Designing a minibinder for a MOSC domain-containing protein

Our target is a MOSC domain-containing protein from a Chloroflexota bacterium.

Here is the target's sequence: MNGRVVALHVRPQKGDDPHPVASVTGRVGGGLEGDRHGHRETRAVLVIDRATHDELGLAPGDLREQITIEGLPGVTRLAPETDVRIGGVTLRVNGECEPCTHIGGILGQADVEAFRVSLEGRRGALCTVVAADGPIRVGDPVEVLVKA

And here is the starting binder: QRFSLRHLEQVLELAADELARMTERQREKFARGFELAQAKIRAGGGSVSKDAILDAFFPFSGYIEYLLDRIAQ

A model of the two together, with the target as the first chain:
């Protein structure tokens, strides 16, 4: 076991603030039910380790991720095609989310360039749901699946 | 809303400052996204959906969505 789910957030529509939820259902081939990106494929779920939030003074969900985890600070840099099991869902990592200055503007950062640089390599992993046998709940285990 | 090659040129204009801040690795990823978006637009008869462009720009899709929304205003 590599880690655990700390928080889950959905944004039902564009412009909504992240809304915390206790559990979510995955949509195979997409993302999370109730989330605006749930119908997307390769960039359907953003996963960030809370080490990013802790180091930058942010709360879970602030970087607009759906899944905030702990115990896997290297999640952003996981190789494409890596599978990660989170509760009842398996995610396939497609690659890292690249930071831009826009997210710092949303968060009211005084120096959006310094904030963008601070996020390099830790802005999150973009994933697709590839299996769903049950929901994801806050507190569920997170495990990087090793290929043979 | 559908987006054409002209809109894609506007993306480059709006992104100029951000591109200047990128590393070589990041610019290469952005350039590949731009080329894929051009190819999708040409294959789509001169325009494509927002989602098609965002898929082409995969690692930058949140930023590109912001720019496309500004262009559409």
């Amino acid at each position: 076991m590599n880690g655990r789910v700390v928080a889950l957030h959905v944004r039902p529509q564009k412009g909504d603030d992240p809304h915390p939820v206790a559990s979510v259902t995955g949509r195979v081939g997409g993302g999370l039910e109730g989330d605006r990106h749930g119908h997307r494929e390769t960039r359907a779920v953003l996963v960030i380790d809370r080490a990013t939030h802790d180091e930058l003074g942010l709360a879970p969900g602030d970087l607009r991720e759906q899944i905030t985890i702990e115990g896997l600070p290297g999640v952003t840099r996981l190789a494409p095609e890596t599978d990660v099991r989170i509760g009842g869902v398996t995610l396939r990592v497609n690659g890292e989310c690249e930071p831009c200055t826009h997210i710092g503007g949303i968060l009211g950062q005084a120096d959006v360039e310094a904030f963008r640089v601070s996020l390099e390599g830790r802005r999150g992993a973009l994933c697709t749901v590839v299996a769903a046998d049950g929901p994801i709940r806050v507190g569920d285990p997170v495990e990087v699946l090793v290929k043979a | 809303q559908r987006f054409s090659l002209r809109h894609l040129e506007q993306v480059l204009e709006l992104a100029a400052d951000e591109l200047a801040r990128m590393t070589e690795r990041q610019r290469e990823k952005f350039a590949r996204g731009f080329e894929l978006a051009q190819a999708k637009i040409r294959a789509g008869g001169g325009s494509v959906s927002k989602d098609a462009i965002l898929d082409a720009f995969f690692p930058f899709s949140g930023y590109i969505e912001y720019l496309l929304d500004r262009i559409a205003q």

Every structure and binding effect we discuss is a computed prediction, and none has been measured.

We begin with the binder's Glu18 to Arg, which is predicted to be strongly unfavorable for binding. From the first helix, the glutamate rests against the target's Cys100 and Thr101, hydrogen bonding to the threonine's side chain and backbone. With arginine, the complex cannot be modelled reliably. A longer, positive side chain is probably a poor substitute for that hydrogen bond acceptor.

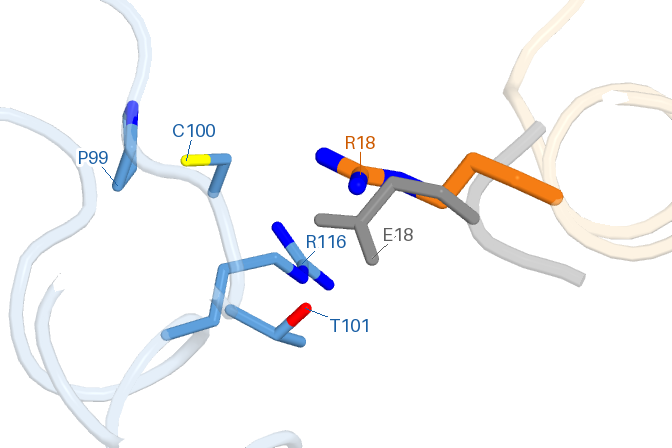
Glu18 to Arg near the target's Cys100, Thr101 and Arg116, with the old side chain gray, the new one orange and target residues blue. Only one of the repeated predictions is pictured each time, with dashes for its possible hydrogen bonds; the text goes by what most predictions agree on, which may be fewer bonds.

If you change Gln26 to Tyr in the second helix, predicted binding goes down sharply. Glutamine hydrogen bonds to the target's Glu98, while the tyrosine variant finds no convincing position. Tyrosine can donate a hydrogen bond too, but its rigid ring may put the donor in the wrong place.

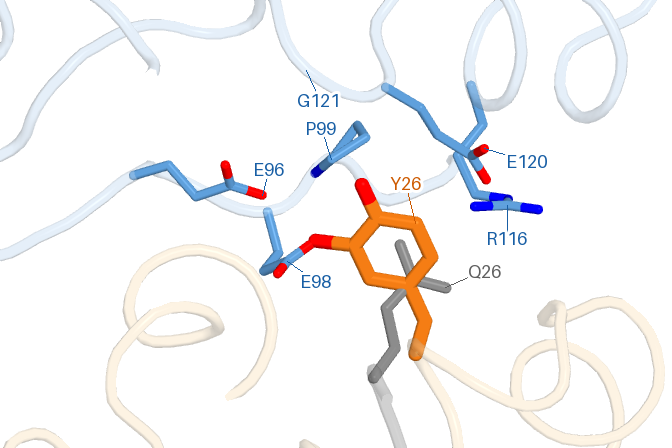
Gln26 to Tyr, with the target's Glu96, Glu98 and Arg116.

With Glu65 to His, the binder likely ranks far below the best design so far, which is still our starting sequence. This glutamate, on the fourth helix, forms a salt bridge with the target's Arg36. Histidine leaves the binding arrangement uncertain, plausibly because it has no negative charge to offer.

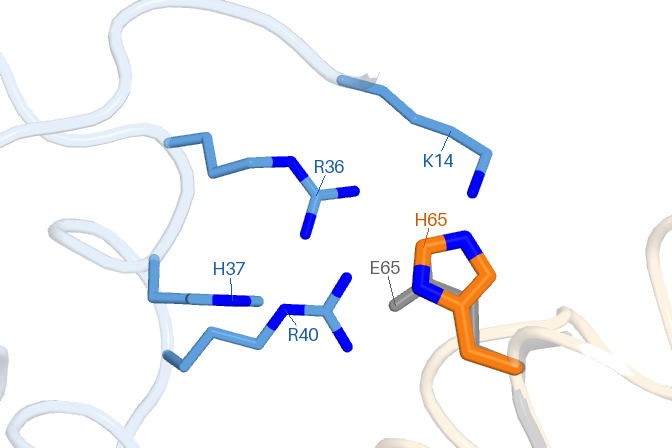
Glu65 to His, laid onto the earlier design's pose, near the target's Arg36 and Arg40.

Back on the first helix, Glu18 to Tyr comes out as highly unfavorable for predicted binding. The carboxylate that bonds to the target's Thr101 is gone, and no dependable complex emerges. In this design, at least, a ring with a hydroxyl seems unable to make up for it.

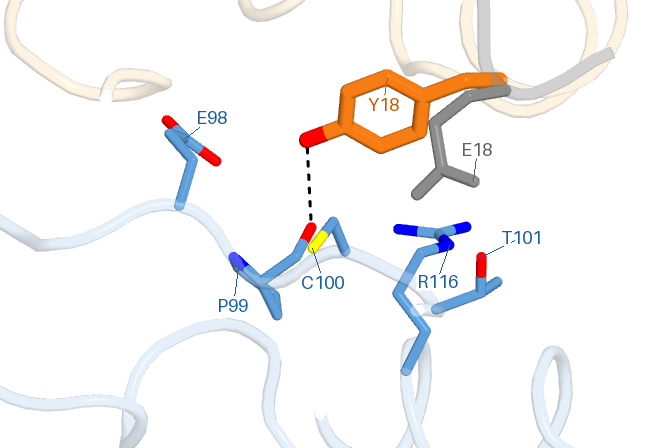
Glu18 to Tyr beside the target's Cys100, Thr101 and Arg116.

Change Asp51 to Ala, and modelled binding goes down. The aspartate reaches from the third helix to pair with the target's Arg40. Alanine cannot make that salt bridge, which may be why the variant has no clear placement on the target.

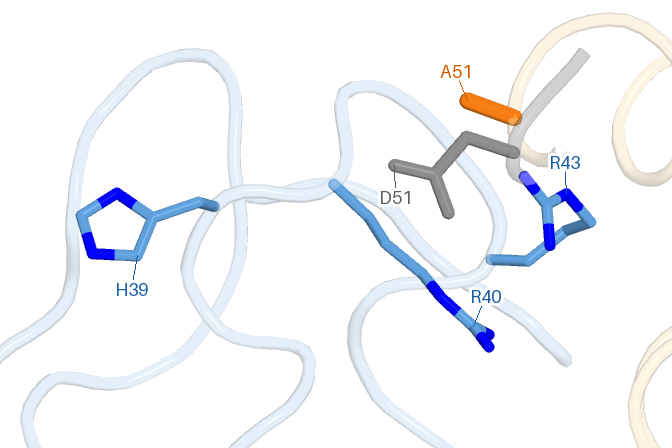
Asp51 to Ala, with the target's Arg40 and Arg43.

With Glu65 to Asn, we expect a much weaker binder than the best design so far. Again the modelled complex is unreliable. Asparagine is polar, but like histidine it is shorter than glutamate and lacks its charge, so the two variants together suggest that the salt bridge to the target's Arg36 matters.

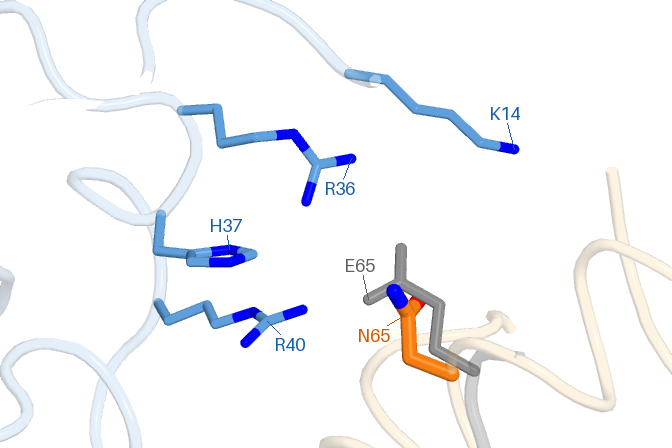
Glu65 to Asn near the target's Arg36 and Arg40.

Ser61 to Asp is unfavorable for binding in the prediction. Serine sits on the fourth helix, against the target's Arg43, so you might expect an acid to gain a salt bridge. Instead, the variant cannot be placed with confidence. The spot may suit serine's small, neutral side chain, though the contacts don't settle it.

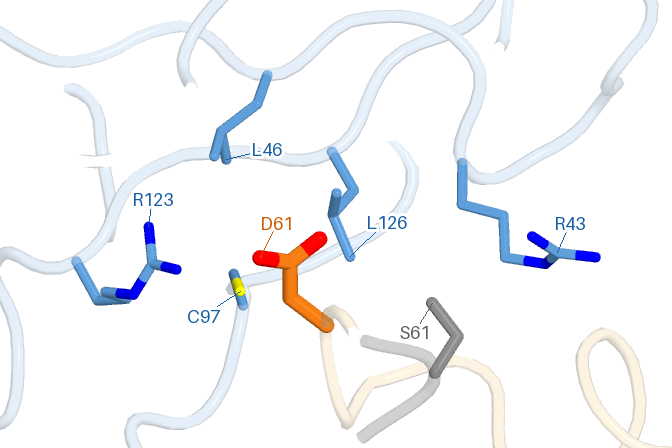
Ser61 to Asp, laid onto the earlier design's pose, by the target's Arg43, Cys97 and Leu126.

If you change Glu18 to Leu, computed binding falls a long way, and we have no trustworthy structure to inspect. Leucine could in principle touch the target's Cys100, but it cannot hydrogen bond to Thr101. The starting design may have too little grip elsewhere to absorb that loss.

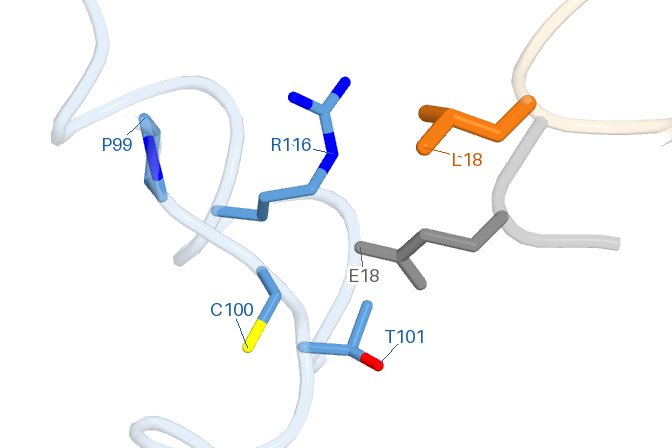
Glu18 to Leu beside the target's Cys100 and Thr101.

With Asp51 to Glu, the binder likely ranks alongside the best design so far. The longer acid keeps the salt bridge to the target's Arg40 and also reaches Arg43, with no clear benefit. Set beside the alanine result, this suggests that charge counts for more than length here. We keep aspartate.

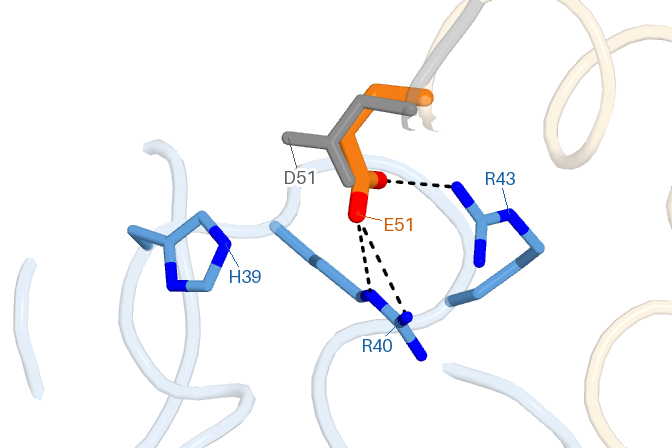
Asp51 to Glu, with the target's Arg40 and Arg43.

Asp69 to Asn is predicted to be very unfavorable for binding. On the fourth helix, aspartate forms a salt bridge with the target's Lys14, and with asparagine the binder's position becomes doubtful. The two side chains have nearly the same shape, so the missing charge is the likely cause.

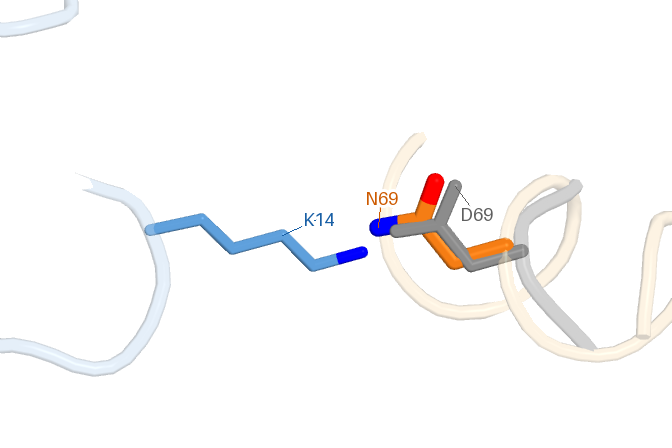
Asp69 to Asn near the target's Lys14.

If you change Pro59 to Asn, predicted binding goes up substantially. We are in the loop between the binder's third and fourth helices, where proline lies against the target's Glu98 and makes a backbone-to-backbone hydrogen bond with it. Asparagine keeps both and adds a hydrogen bond to the backbone of the target's Glu96. Proline has no donor to offer, so this bond plausibly explains the gain, even though the binder's Leu54 loses touch with the target's Arg43. This becomes the best design so far, and we carry Asn59 forward.

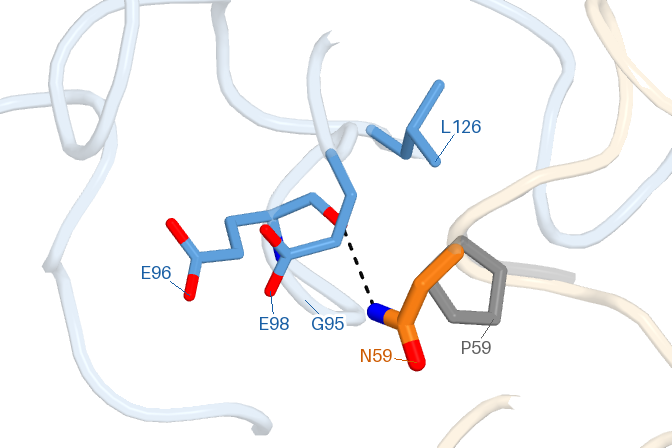
Pro59 to Asn, with the target's Gly95, Glu96 and Glu98.

With Glu18 to Phe, the binder likely ranks level with the best design so far. The hydrogen bonds to the target's Thr101 disappear, and the binder's Arg21 loses its salt bridge to the target's Glu113. But the ring lies against the target's Cys100 and Arg116, which may compensate. Why do the earlier replacements fare so differently? Asn59 may now steady the complex, but the side chain and the background both differ, so we cannot tell. Glu18 stays.

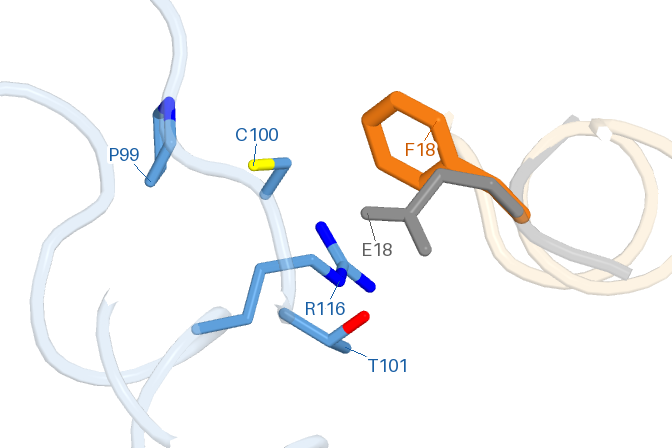
Glu18 to Phe beside the target's Cys100, Thr101 and Arg116.

Arg21 to Leu, on the first helix, is favorable for modelled binding. Leucine gives up arginine's salt bridge to the target's Glu113, but still touches that residue and keeps the backbone hydrogen bond to the target's Arg116. It also nestles against Arg116, which gains a salt bridge from the binder's Glu18 and a hydrogen bond from its Gln26. Removing a neighbouring positive charge may let that target arginine settle into the interface. We carry Leu21 forward with Asn59 as the best design so far.

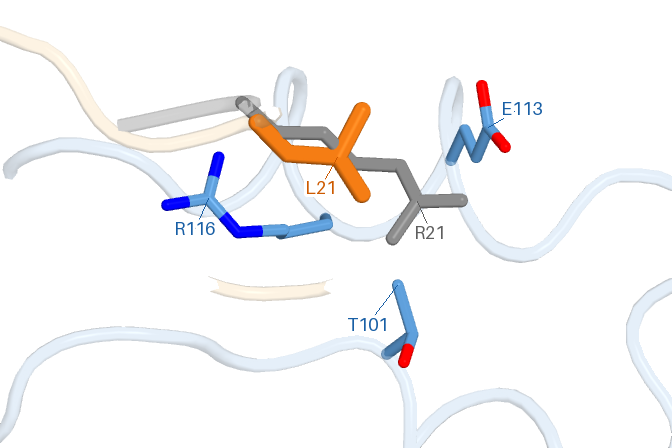
Arg21 to Leu, with the target's Thr101, Glu113 and Arg116.

Change Phe60 to Leu, and expected binding drops steeply. This loop phenylalanine rests on the target's Glu98, and the leucine variant gives no reliable complex. Both are hydrophobic, so the ring's size or flat face may matter, either against the target or in shaping the loop.

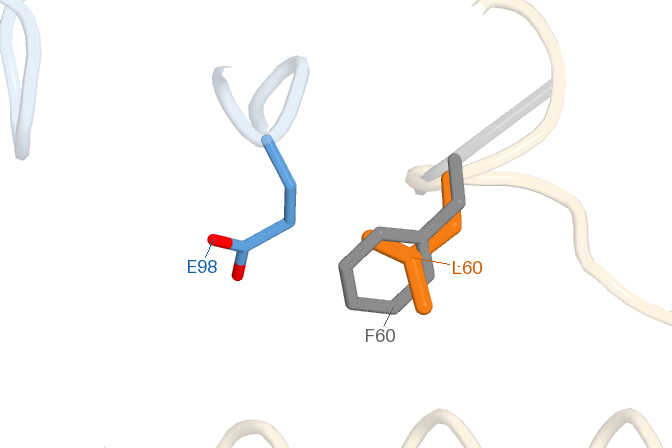
Phe60 to Leu next to the target's Glu98.

With Ser61 to Pro, the binder likely ranks below the best design so far. Proline trades serine's contact with the target's Arg43 for Cys97 and Leu126. Elsewhere, the binder's Arg25 and Lys29 gain contacts with the target's Glu98, and its Asp51 pairs with the target's Arg40. But the binder's Glu18 loses its salt bridge to the target's Arg116, Leu21 stops resting against it, and Phe58 leaves the target's Arg43. As with aspartate, serine seems the better fit, here perhaps because proline shifts how the whole binder sits.

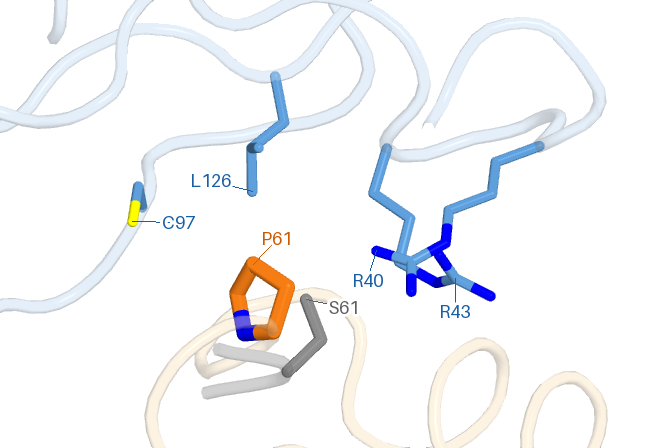
Ser61 to Pro, with the target's Arg43, Cys97 and Leu126.

Asp69 to Leu is strongly unfavorable for predicted binding. Leucine cannot pair with the target's Lys14, and the complex is again uncertain. A polar and a hydrophobic replacement both fare badly, which points to the negative charge.

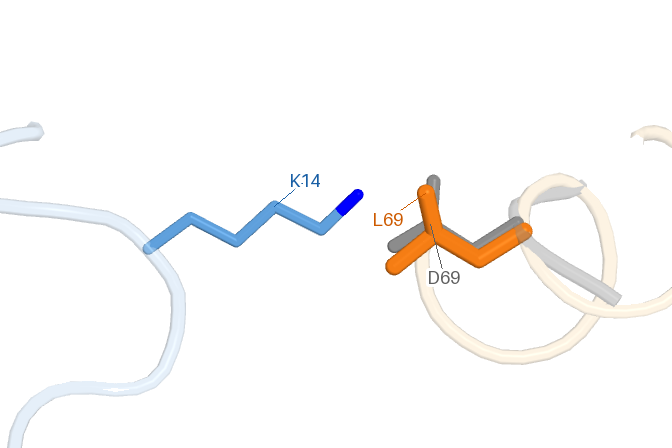
Asp69 to Leu, laid onto the earlier design's pose, near the target's Lys14.

The best design overall therefore carries Pro59 to Asn and Arg21 to Leu. It is predicted to bind far better than the starting binder, with a confidently modelled interface.

Here is its sequence: QRFSLRHLEQVLELAADELALMTERQREKFARGFELAQAKIRAGGGSVSKDAILDAFFNFSGYIEYLLDRIAQ

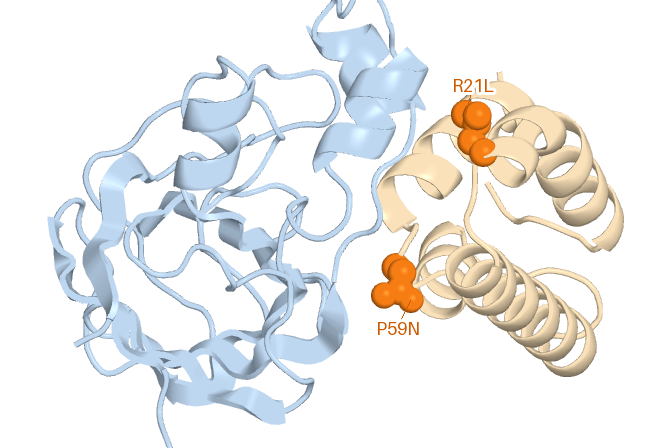
The whole final complex, with the target pale blue, the binder pale orange and the side chains of Leu21 and Asn59 as orange spheres.

So what does this target want? The predictions favor a binder loop that lies along the target's stretch from Asn94 to Glu98, with a hydrogen bond donor such as asparagine at position 59 and an aromatic ring at 60. The binder's Phe58 covers a broad patch there, though it goes untested. Nearby, they favor glutamine over tyrosine at binder position 26, and serine over aspartate or proline at 61.

Facing the target's basic residues, they favor acids: the binder's Glu65 for Arg36 and Arg40, and its Asp69 for Lys14. Neutral replacements at either position are the edits to avoid. Either acid serves at binder position 51 in the starting design, although Asp51 makes no direct contact in the final model.

Around the target's Arg116, the predictions favor hydrophobic leucine over arginine at binder position 21, even at the cost of a salt bridge. At position 18, glutamate links the target's Thr101 and Arg116. Phenylalanine is tolerated there with Asn59 present, while arginine, tyrosine and leucine are all strongly disfavored in the starting design.